# Nanobody recognition of a Chitinophagaceae sulfurtransferase

Target, a sulfurtransferase from Chitinophagaceae (possibly a single domain): MISLIKQLFGSKTDLEMILKNGAVILDVRTKNEYDAGHIQHSRHVPLDIIRQQLNQLKKLNKPIITVCRSGSRSAIAKSLLQNAGIEAYNGGSWITFKNKYGIK

Starting nanobody, numbered sequentially like the target: QVQLQESGGGLVQPGGSLRLSCAASGSLGNILYIGWYRQDPGKGRELVALILGKSFLIYAGSVKGRFTISRDNAKNTVYLEMSSLKPEDTAVYYCNADVRRSGTDDPDFWGQGTQVTVSS

Predicted structure:
């Protein structure tokens, strides 16, 4: 039942509650993309090295919301995290996610 | 530039099989990932299966054990072997790829999609 629609267009209530419960926003874009602009306080782990960080991310013991430019990389990251036993959600585009939930 | 063209979709009965192909052309030297998404009308795209880097395979839970992704490097083609098909697999299947890059904000690449319909 969980689909890309829910991950990309997730209701304000669905992801808002996950954020309220202390979710970590994980930006999986490149370093140059992140340095050019990102969600304040987001954690940065580029997609091509995320597999090396799975243990550290698991130790956070928090839900993770993945973001990227358009949603593709964040969907991949969400699947990797879920396969490692981490509660994860695809937040989609970081700009759209930031604006939708009114975060800096 | 990478151009992607899907083929192999069609109408199939439940329990049947299909093989989707994605032929990639253009500058393919540093693909970060290539694989398949699917989309129902009015919904967002859902990851189905892909190859990350050279050989790391990722499958959605809903298709694991039924679908197999593979690549033929000589033909620059990625395949999705779909078996034990169910009505809920009905969707437009899109090939998607991105390249490894430094200092760029370029978008990823998508094919035009191929329809898979599982119905009796």
């Amino acid at each position: 039942m969980i689909s890309l629609i829910k991950q990309l267009f997730g209701s304000k209530t669905d992801l808002e509650m996950i954020l309220k419960n202390g979710a970590v926003i994980l930006d999986v874009r490149t370093k140059n993309e992140y340095d050019a602009g990102h969600i304040q306080h987001s954690r940065h782990v580029p997609l091509d090295i995320i597999r090396q960080q799975l243990n550290q991310l698991k130790k956070l013991n928090k839900p993770i919301i993945t973001v990227c430019r358009s949603g593709s990389r964040s969907a991949i990251a969400k699947s990797l995290l879920q396969n490692a036993g981490i509660e994860a959600y695809n937040g989609g585009s970081w700009i759209t996610f930031k604006n939708k939930y009114g975060i800096k | 530039q990478v151009q992607l063209q899907e083929s192999g979709g069609g109408l199939v009965q439940p329990g049947g099989s299909l093989r989707l192909s994605c032929a990639a052309s253009g500058s393919l030297g540093n693909i970060l990932y290539i694989g398949w998404y699917r989309q129902d009308p009015g919904k967002g795209r859902e990851l189905v299966a892909l190859i990350l880097g050279k050989s790391f395979l990722i499958y959605a839970g809903s298709v694991k054990g039924r679908f197999t992704i593979s690549r033929d490097n000589a033909k620059n083609t990625v395949y999705l072997e779909m078996s034990s098909l169910k009505p809920e697999d009905t969707a437009v299947y899109y090939c998607n790829a991105d390249v490894r890059r430094s200092g760029t904000d370029d978008p990823d690449f998508w094919g035009q999609g191929t329809q898979v319909t599982v119905s009796s």

All structures and binding outcomes here are computed predictions, with no measured affinities behind them.

## 1. N96T and D108N

The first candidate changes two residues in the nanobody's CDR3: Asn96, which grazes target Ser72, and Asp108, which hydrogen-bonds to it. It is predicted to bind far worse than the starting design, which remains the current lead. No reliable pose emerges. Neutralizing Asp108 may weaken its hydrogen bond, but either mutation could be responsible.

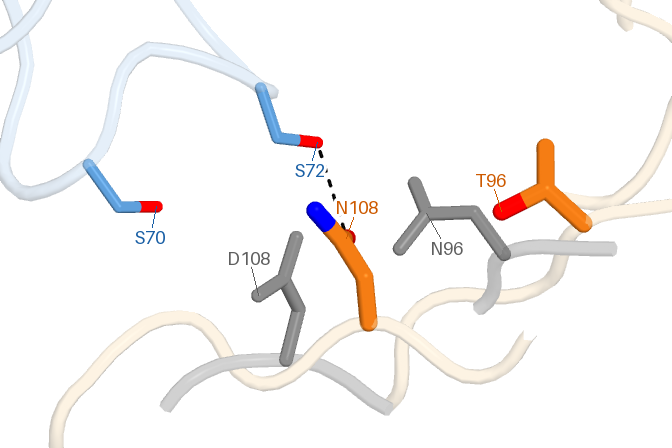
D108N and N96T near target Ser70 and Ser72, with old side chains in gray, new ones in orange and target residues in blue. These views use one predicted model apiece and draw its polar contacts as dashes; the text follows the consensus of the predictions, so the two can differ.

## 2. L52G

Leu52 in CDR2 rests against target Leu47. With glycine in its place, the nanobody is predicted to bind far worse, and the mutation is dropped. The complex cannot be modelled with confidence, probably because removing the side chain gives up a hydrophobic contact and loosens the loop.

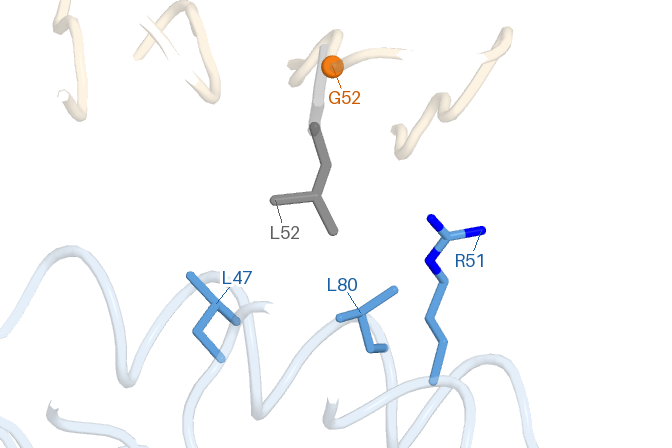
L52G laid onto the earlier pose, with target Leu47, Arg51 and Leu80.

## 3. D98N and D105F

In CDR3, Asp98 brushes target Arg73. Asp105 lies against target Arg69 and makes a backbone hydrogen bond to it, but also sits near the like-charged target Glu33. Predicted binding is far worse, so neither mutation is kept. Losing two acids near arginines could be costly, though without a dependable pose the cause stays open.

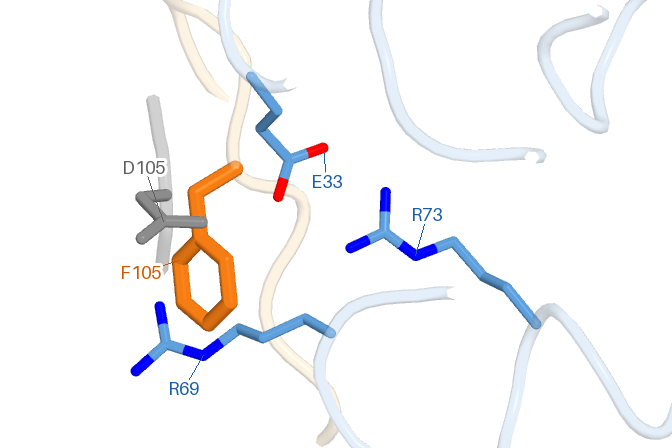
D105F laid onto the earlier pose, with target Glu33, Arg69 and Arg73.

## 4. S102H and D105Q

This candidate gives Asp105 a neutral amide and replaces CDR3 Ser102, which has no stable contact. It is predicted to bind about as well as the current lead, which stays. His102 skims target Asn32, while Gln105 meets target Glu33 and keeps the backbone bond to Arg69. The charge at 105 appears dispensable, but relieving the repulsion brings no net gain in this pairing.

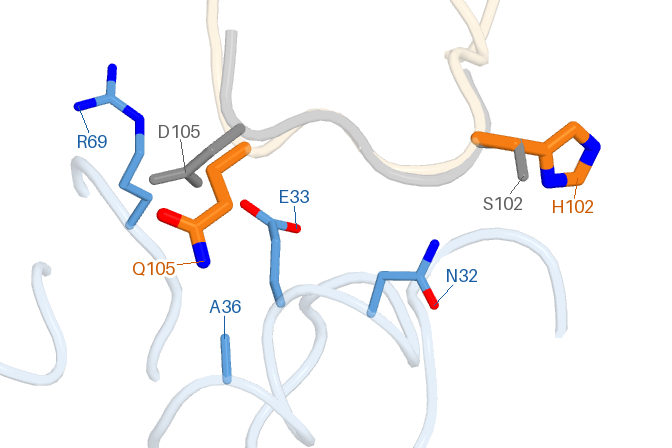
D105Q and S102H beside target Asn32, Glu33, Ala36 and Arg69.

## 5. Y33E and F56I

Two aromatic residues change: CDR1 Tyr33, which lies against target Leu47, Arg73 and Ile76, and CDR2 Phe56, which covers target Arg51 and Leu80. The candidate is predicted to bind far worse and is set aside. It has no convincing pose. Glutamate is a poor partner for leucine and isoleucine, and Ile56 offers less surface than a ring, so both may contribute.

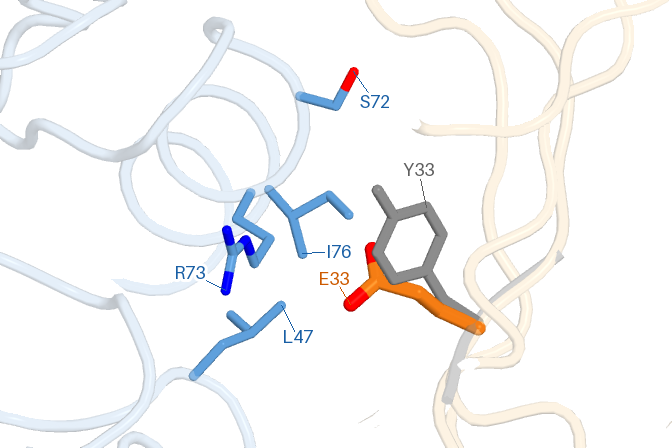
Y33E laid onto the earlier pose, with target Leu47, Ser72, Arg73 and Ile76.

## 6. F56Y, G103S and D105Y

Here Phe56, on target Arg51 and Leu80, gains a hydroxyl. In CDR3, Gly103 at the edge of target Asn32 becomes serine, and Asp105 beside target Arg69 becomes tyrosine. This combination is predicted to bind better and becomes the current lead.

Tyr56 and Ser103 retain their predecessors' contacts. Tyr105 rests on Arg69, without the backbone bond or the repulsion from Glu33. Aromatic rings generally sit well against arginine, but no single mutation can be credited.

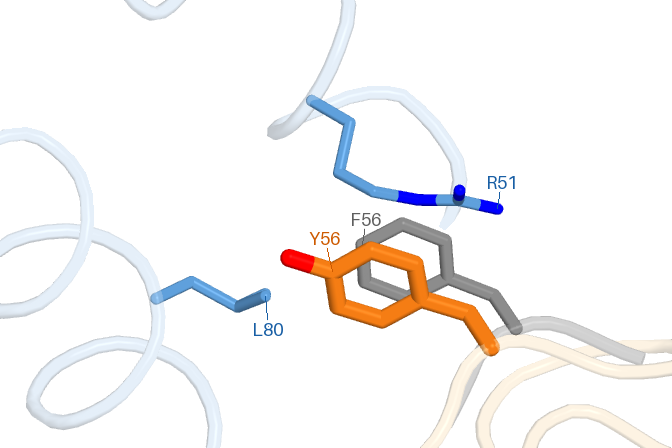
F56Y against target Arg51 and Leu80.

## 7. L50W

Leu50 in CDR2 contacts Ile76 on a target helix. Enlarging it to tryptophan gives a candidate predicted to bind far worse, and leucine stays. No trustworthy pose is found, suggesting that the bulky indole cannot fit between the nanobody and the helix.

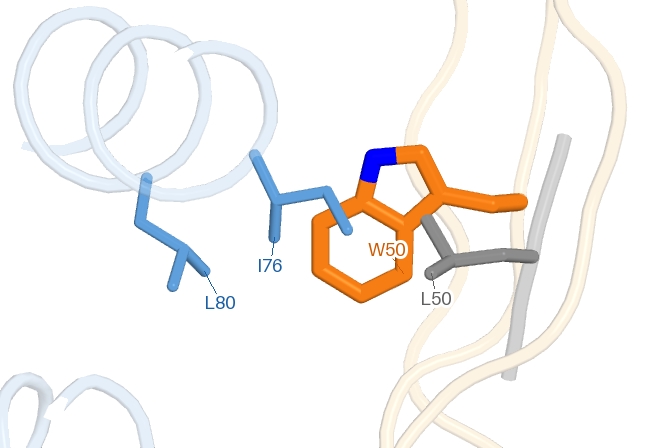
L50W near target Ile76 and Leu80.

## 8. Y56F, I58L and Y105D

Tyr56, on target Arg51 and Leu80, and Tyr105, on target Arg69, revert to their starting residues. CDR2 Ile58, which touches target Leu80, becomes leucine. Predicted binding is essentially unchanged, and the current lead stands.

Phe56 keeps the same partners, Asp105 only grazes Arg69, and Leu58 spreads across target Ile76, Ser79 and Leu80. That wider contact might offset the reversions, or the tyrosines may matter little.

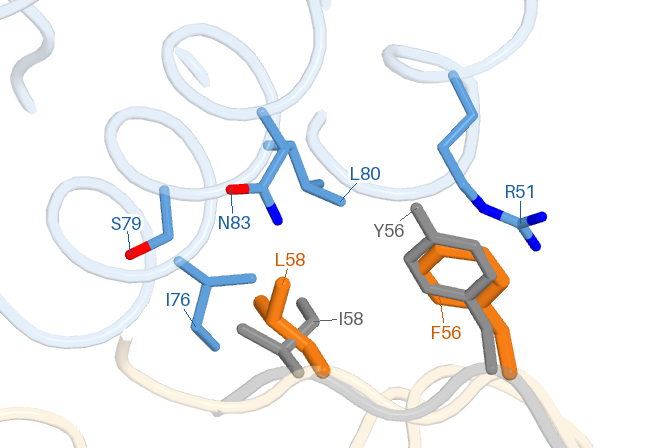
I58L and Y56F with target Arg51, Ile76, Ser79, Leu80 and Asn83.

## 9. Y33P, S102R and S103G

In the current lead, Tyr33 contacts target Leu47 and Ile76, while Ser102 and Ser103 lightly touch target Asn32. Replacing all three yields a candidate predicted to bind far worse, which is discarded. Its pose is unresolved. Proline removes the ring and constrains the backbone, making it a plausible cause, although Tyr33 has again changed alongside other residues.

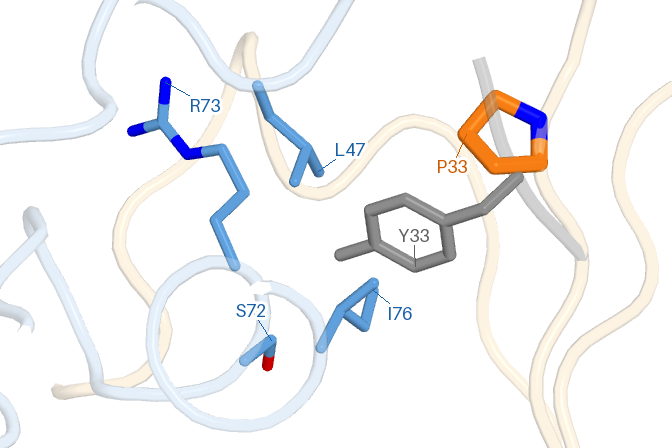
Y33P laid onto the earlier pose, with target Leu47, Ser72, Arg73 and Ile76.

## 10. D98A and T104Q

Asp98 skirts target Arg73, and CDR3 Thr104 leans on target Asn32. With both mutated, the nanobody is predicted to bind worse, and neither change carries forward.

Ala98 has no lasting contact, and Gln104 makes a backbone hydrogen bond to target Thr30. Nanobody Leu47 gains contact with target Ile76, as does Tyr105 with target Glu33. These additions do not explain the decline. Asp98 may supply useful charge near Arg73, but its effect is not isolated.

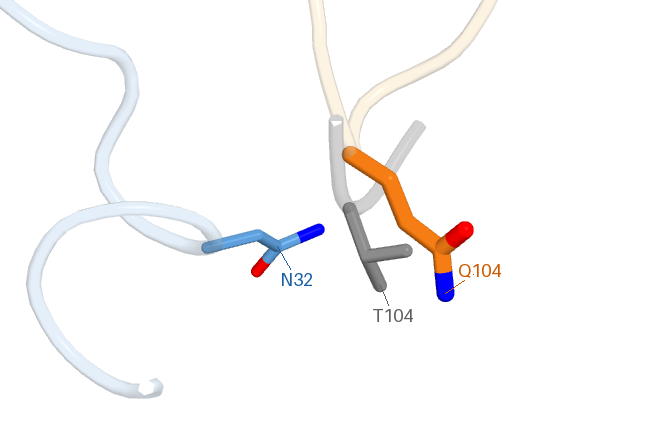
T104Q beside target Asn32.

## 11. N96T

Asn96, in marginal contact with target Ser72, now changes alone. The candidate is predicted to bind worse, so asparagine remains. Thr96 loses that slight contact, and its branched side chain may also disturb the base of CDR3. This mutation could therefore account for part of the first candidate's decline.

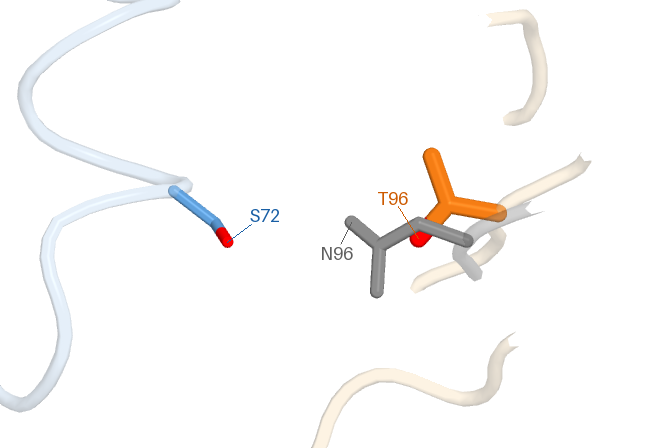
N96T near target Ser72.

## 12. I58L, S103D and D106G

Ile58 contacts target Leu80, Ser103 brushes target Asn32, and CDR3 Asp106 just reaches target Glu33 and Arg73. Mutating them together leaves predicted binding about level, and the current lead is retained.

Leu58 again spans target Ile76, Ser79 and Leu80. Asp103 forms a backbone hydrogen bond to Asn32, while Gly106 disengages. The gains and losses may cancel.

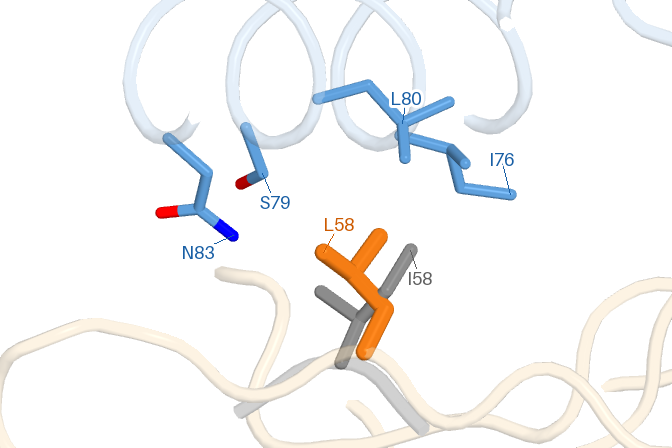
I58L with target Ile76, Ser79, Leu80 and Asn83.

## 13. L50V

Leu50, against target Ile76, is shortened to valine. This candidate is predicted to bind far better and takes over as the current lead.

Val50 still contacts Ile76, now joined by the nanobody's framework Leu47. Framework Lys64 gains a hydrogen bond to target Asn83, while Tyr33 loses contact with target Leu47. Considered with the tryptophan result, this suggests a tight space where a smaller hydrophobic residue lets the helix settle closer.

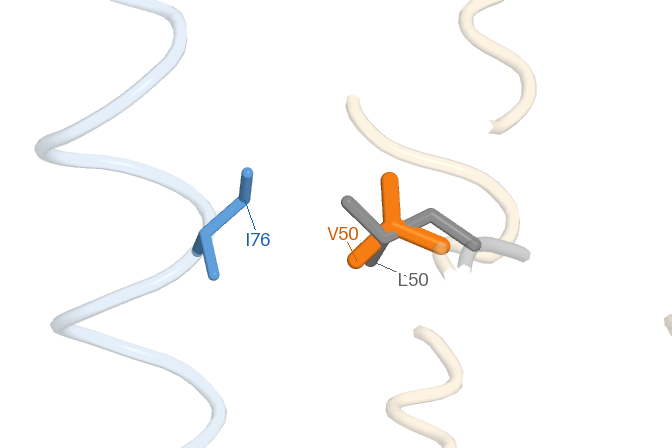
L50V against target Ile76.

## 14. Y56R and D108E

Tyr56 covers target Arg51 and Leu80, and Asp108 now only skims target Ser72. The double mutant is predicted to bind about equally well and does not displace the current lead.

Glu108 forms a salt bridge with target Arg69 and hydrogen bonds to Ser70 and Ser72. Arg56 still touches Arg51 but brings a like charge to it and leaves Leu80, and the Lys64 bond disappears. A benefit at 108 may be masking a cost at 56.

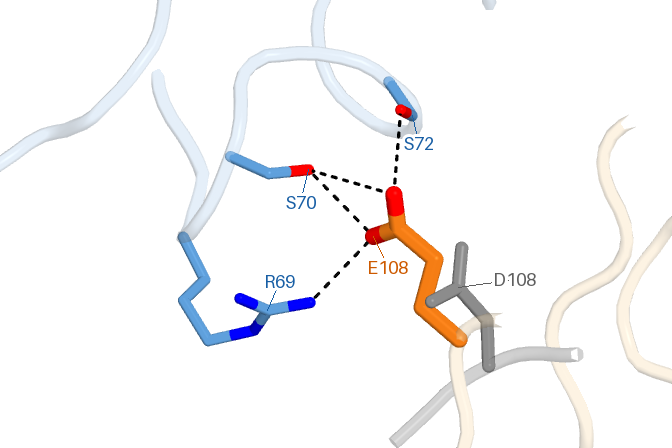
D108E with target Arg69, Ser70 and Ser72.

## 15. T104G and P107Y

In CDR3, Thr104 lightly touches target Asn32, Glu33 and Ala36, and Pro107 has no consistent partner. The candidate is predicted to bind better, and both mutations enter the current lead.

Gly104 makes a backbone hydrogen bond to target Thr30, and Tyr107 grazes target Arg69. Nanobody Asp106 now rests on Thr30 and makes a backbone bond to Arg69, despite lying near the like-charged Glu33. The Lys64 bond is lost. Adding glycine and removing proline may together let the loop reseat itself.

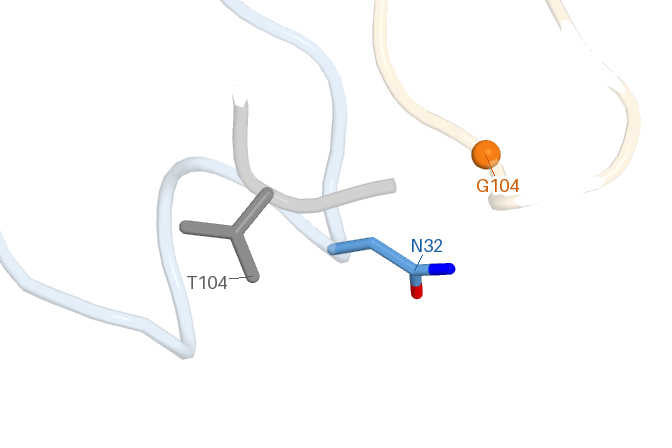
T104G near target Asn32, with the old binder laid onto the new pose.

## 16. L52Q and I58L

Leu52 lies against target Leu47, and Ile58 against target Leu80. This pair of mutations is predicted to bind far worse and is not adopted.

Gln52 trades its hydrophobic contact for a hydrogen bond to target Arg51, and CDR1 Leu32 loses contact with target Asp48. Leu58 again reaches target Ile76, Ser79 and Leu80. Because I58L appeared in two neutral candidates and L52G alone was damaging, losing Leu52 is the likelier cause.

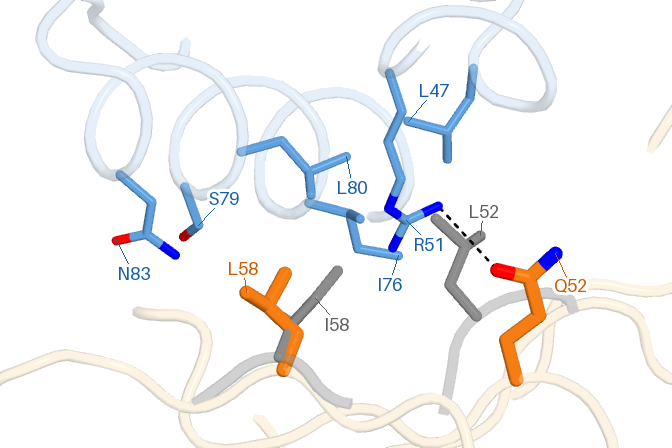
I58L and L52Q with target Leu47, Arg51, Ile76, Ser79, Leu80 and Asn83.

## What the predictions favor

Candidate 15 is the best overall, carrying L50V, F56Y, G103S, T104G, D105Y and P107Y. It has a confidently modelled interface and is predicted to bind far better than the starting design.

Its sequence: QVQLQESGGGLVQPGGSLRLSCAASGSLGNILYIGWYRQDPGKGRELVAVILGKSYLIYAGSVKGRFTISRDNAKNTVYLEMSSLKPEDTAVYYCNADVRRSSGYDYDFWGQGTQVTVSS

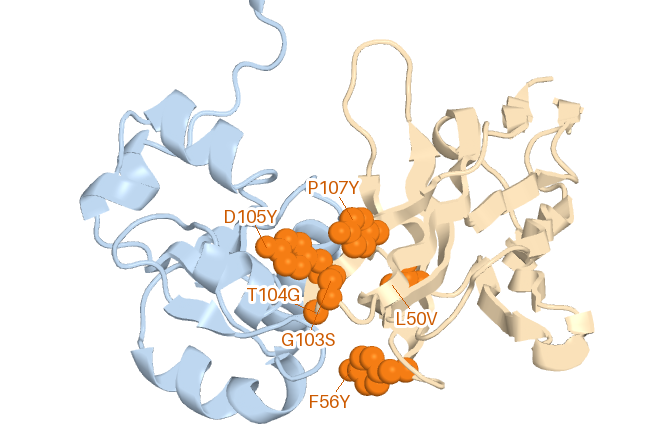
The whole final complex, with the target in pale blue, the nanobody in pale orange and side chains that differ from the start as orange spheres.

The predictions favor well-fitted hydrophobic contacts with target Leu47, Ile76 and Leu80. The clearest preferences are for compact valine at nanobody position 50 and leucine at 52. Nanobody Tyr33 and Leu47 also meet Ile76, while Tyr33 and framework Tyr37 hydrogen-bond to target Ser72. Either aromatic residue tried at 56 covers target Arg51 and Leu80, and either isoleucine or leucine appears acceptable at 58.

On the polar side, the favored CDR3 complements the target's charges. Nanobody Arg100 pairs with target Asp48, Asp106 with Arg73, and Asp108 with Arg69. Ser103 and Gly104 make backbone hydrogen bonds to target Asn32 and Thr30, and Tyr105 rests on Asn32 and Glu33. These contacts describe the best model, but their individual worth is untested.

The predictions argue against a bulky residue at 50, glycine or glutamine at 52, and threonine at 96. Less conclusively, they discourage replacing Tyr33 or Asp98. New hydrogen bonds are no guarantee of better predicted binding, particularly when they come at the expense of hydrophobic contact.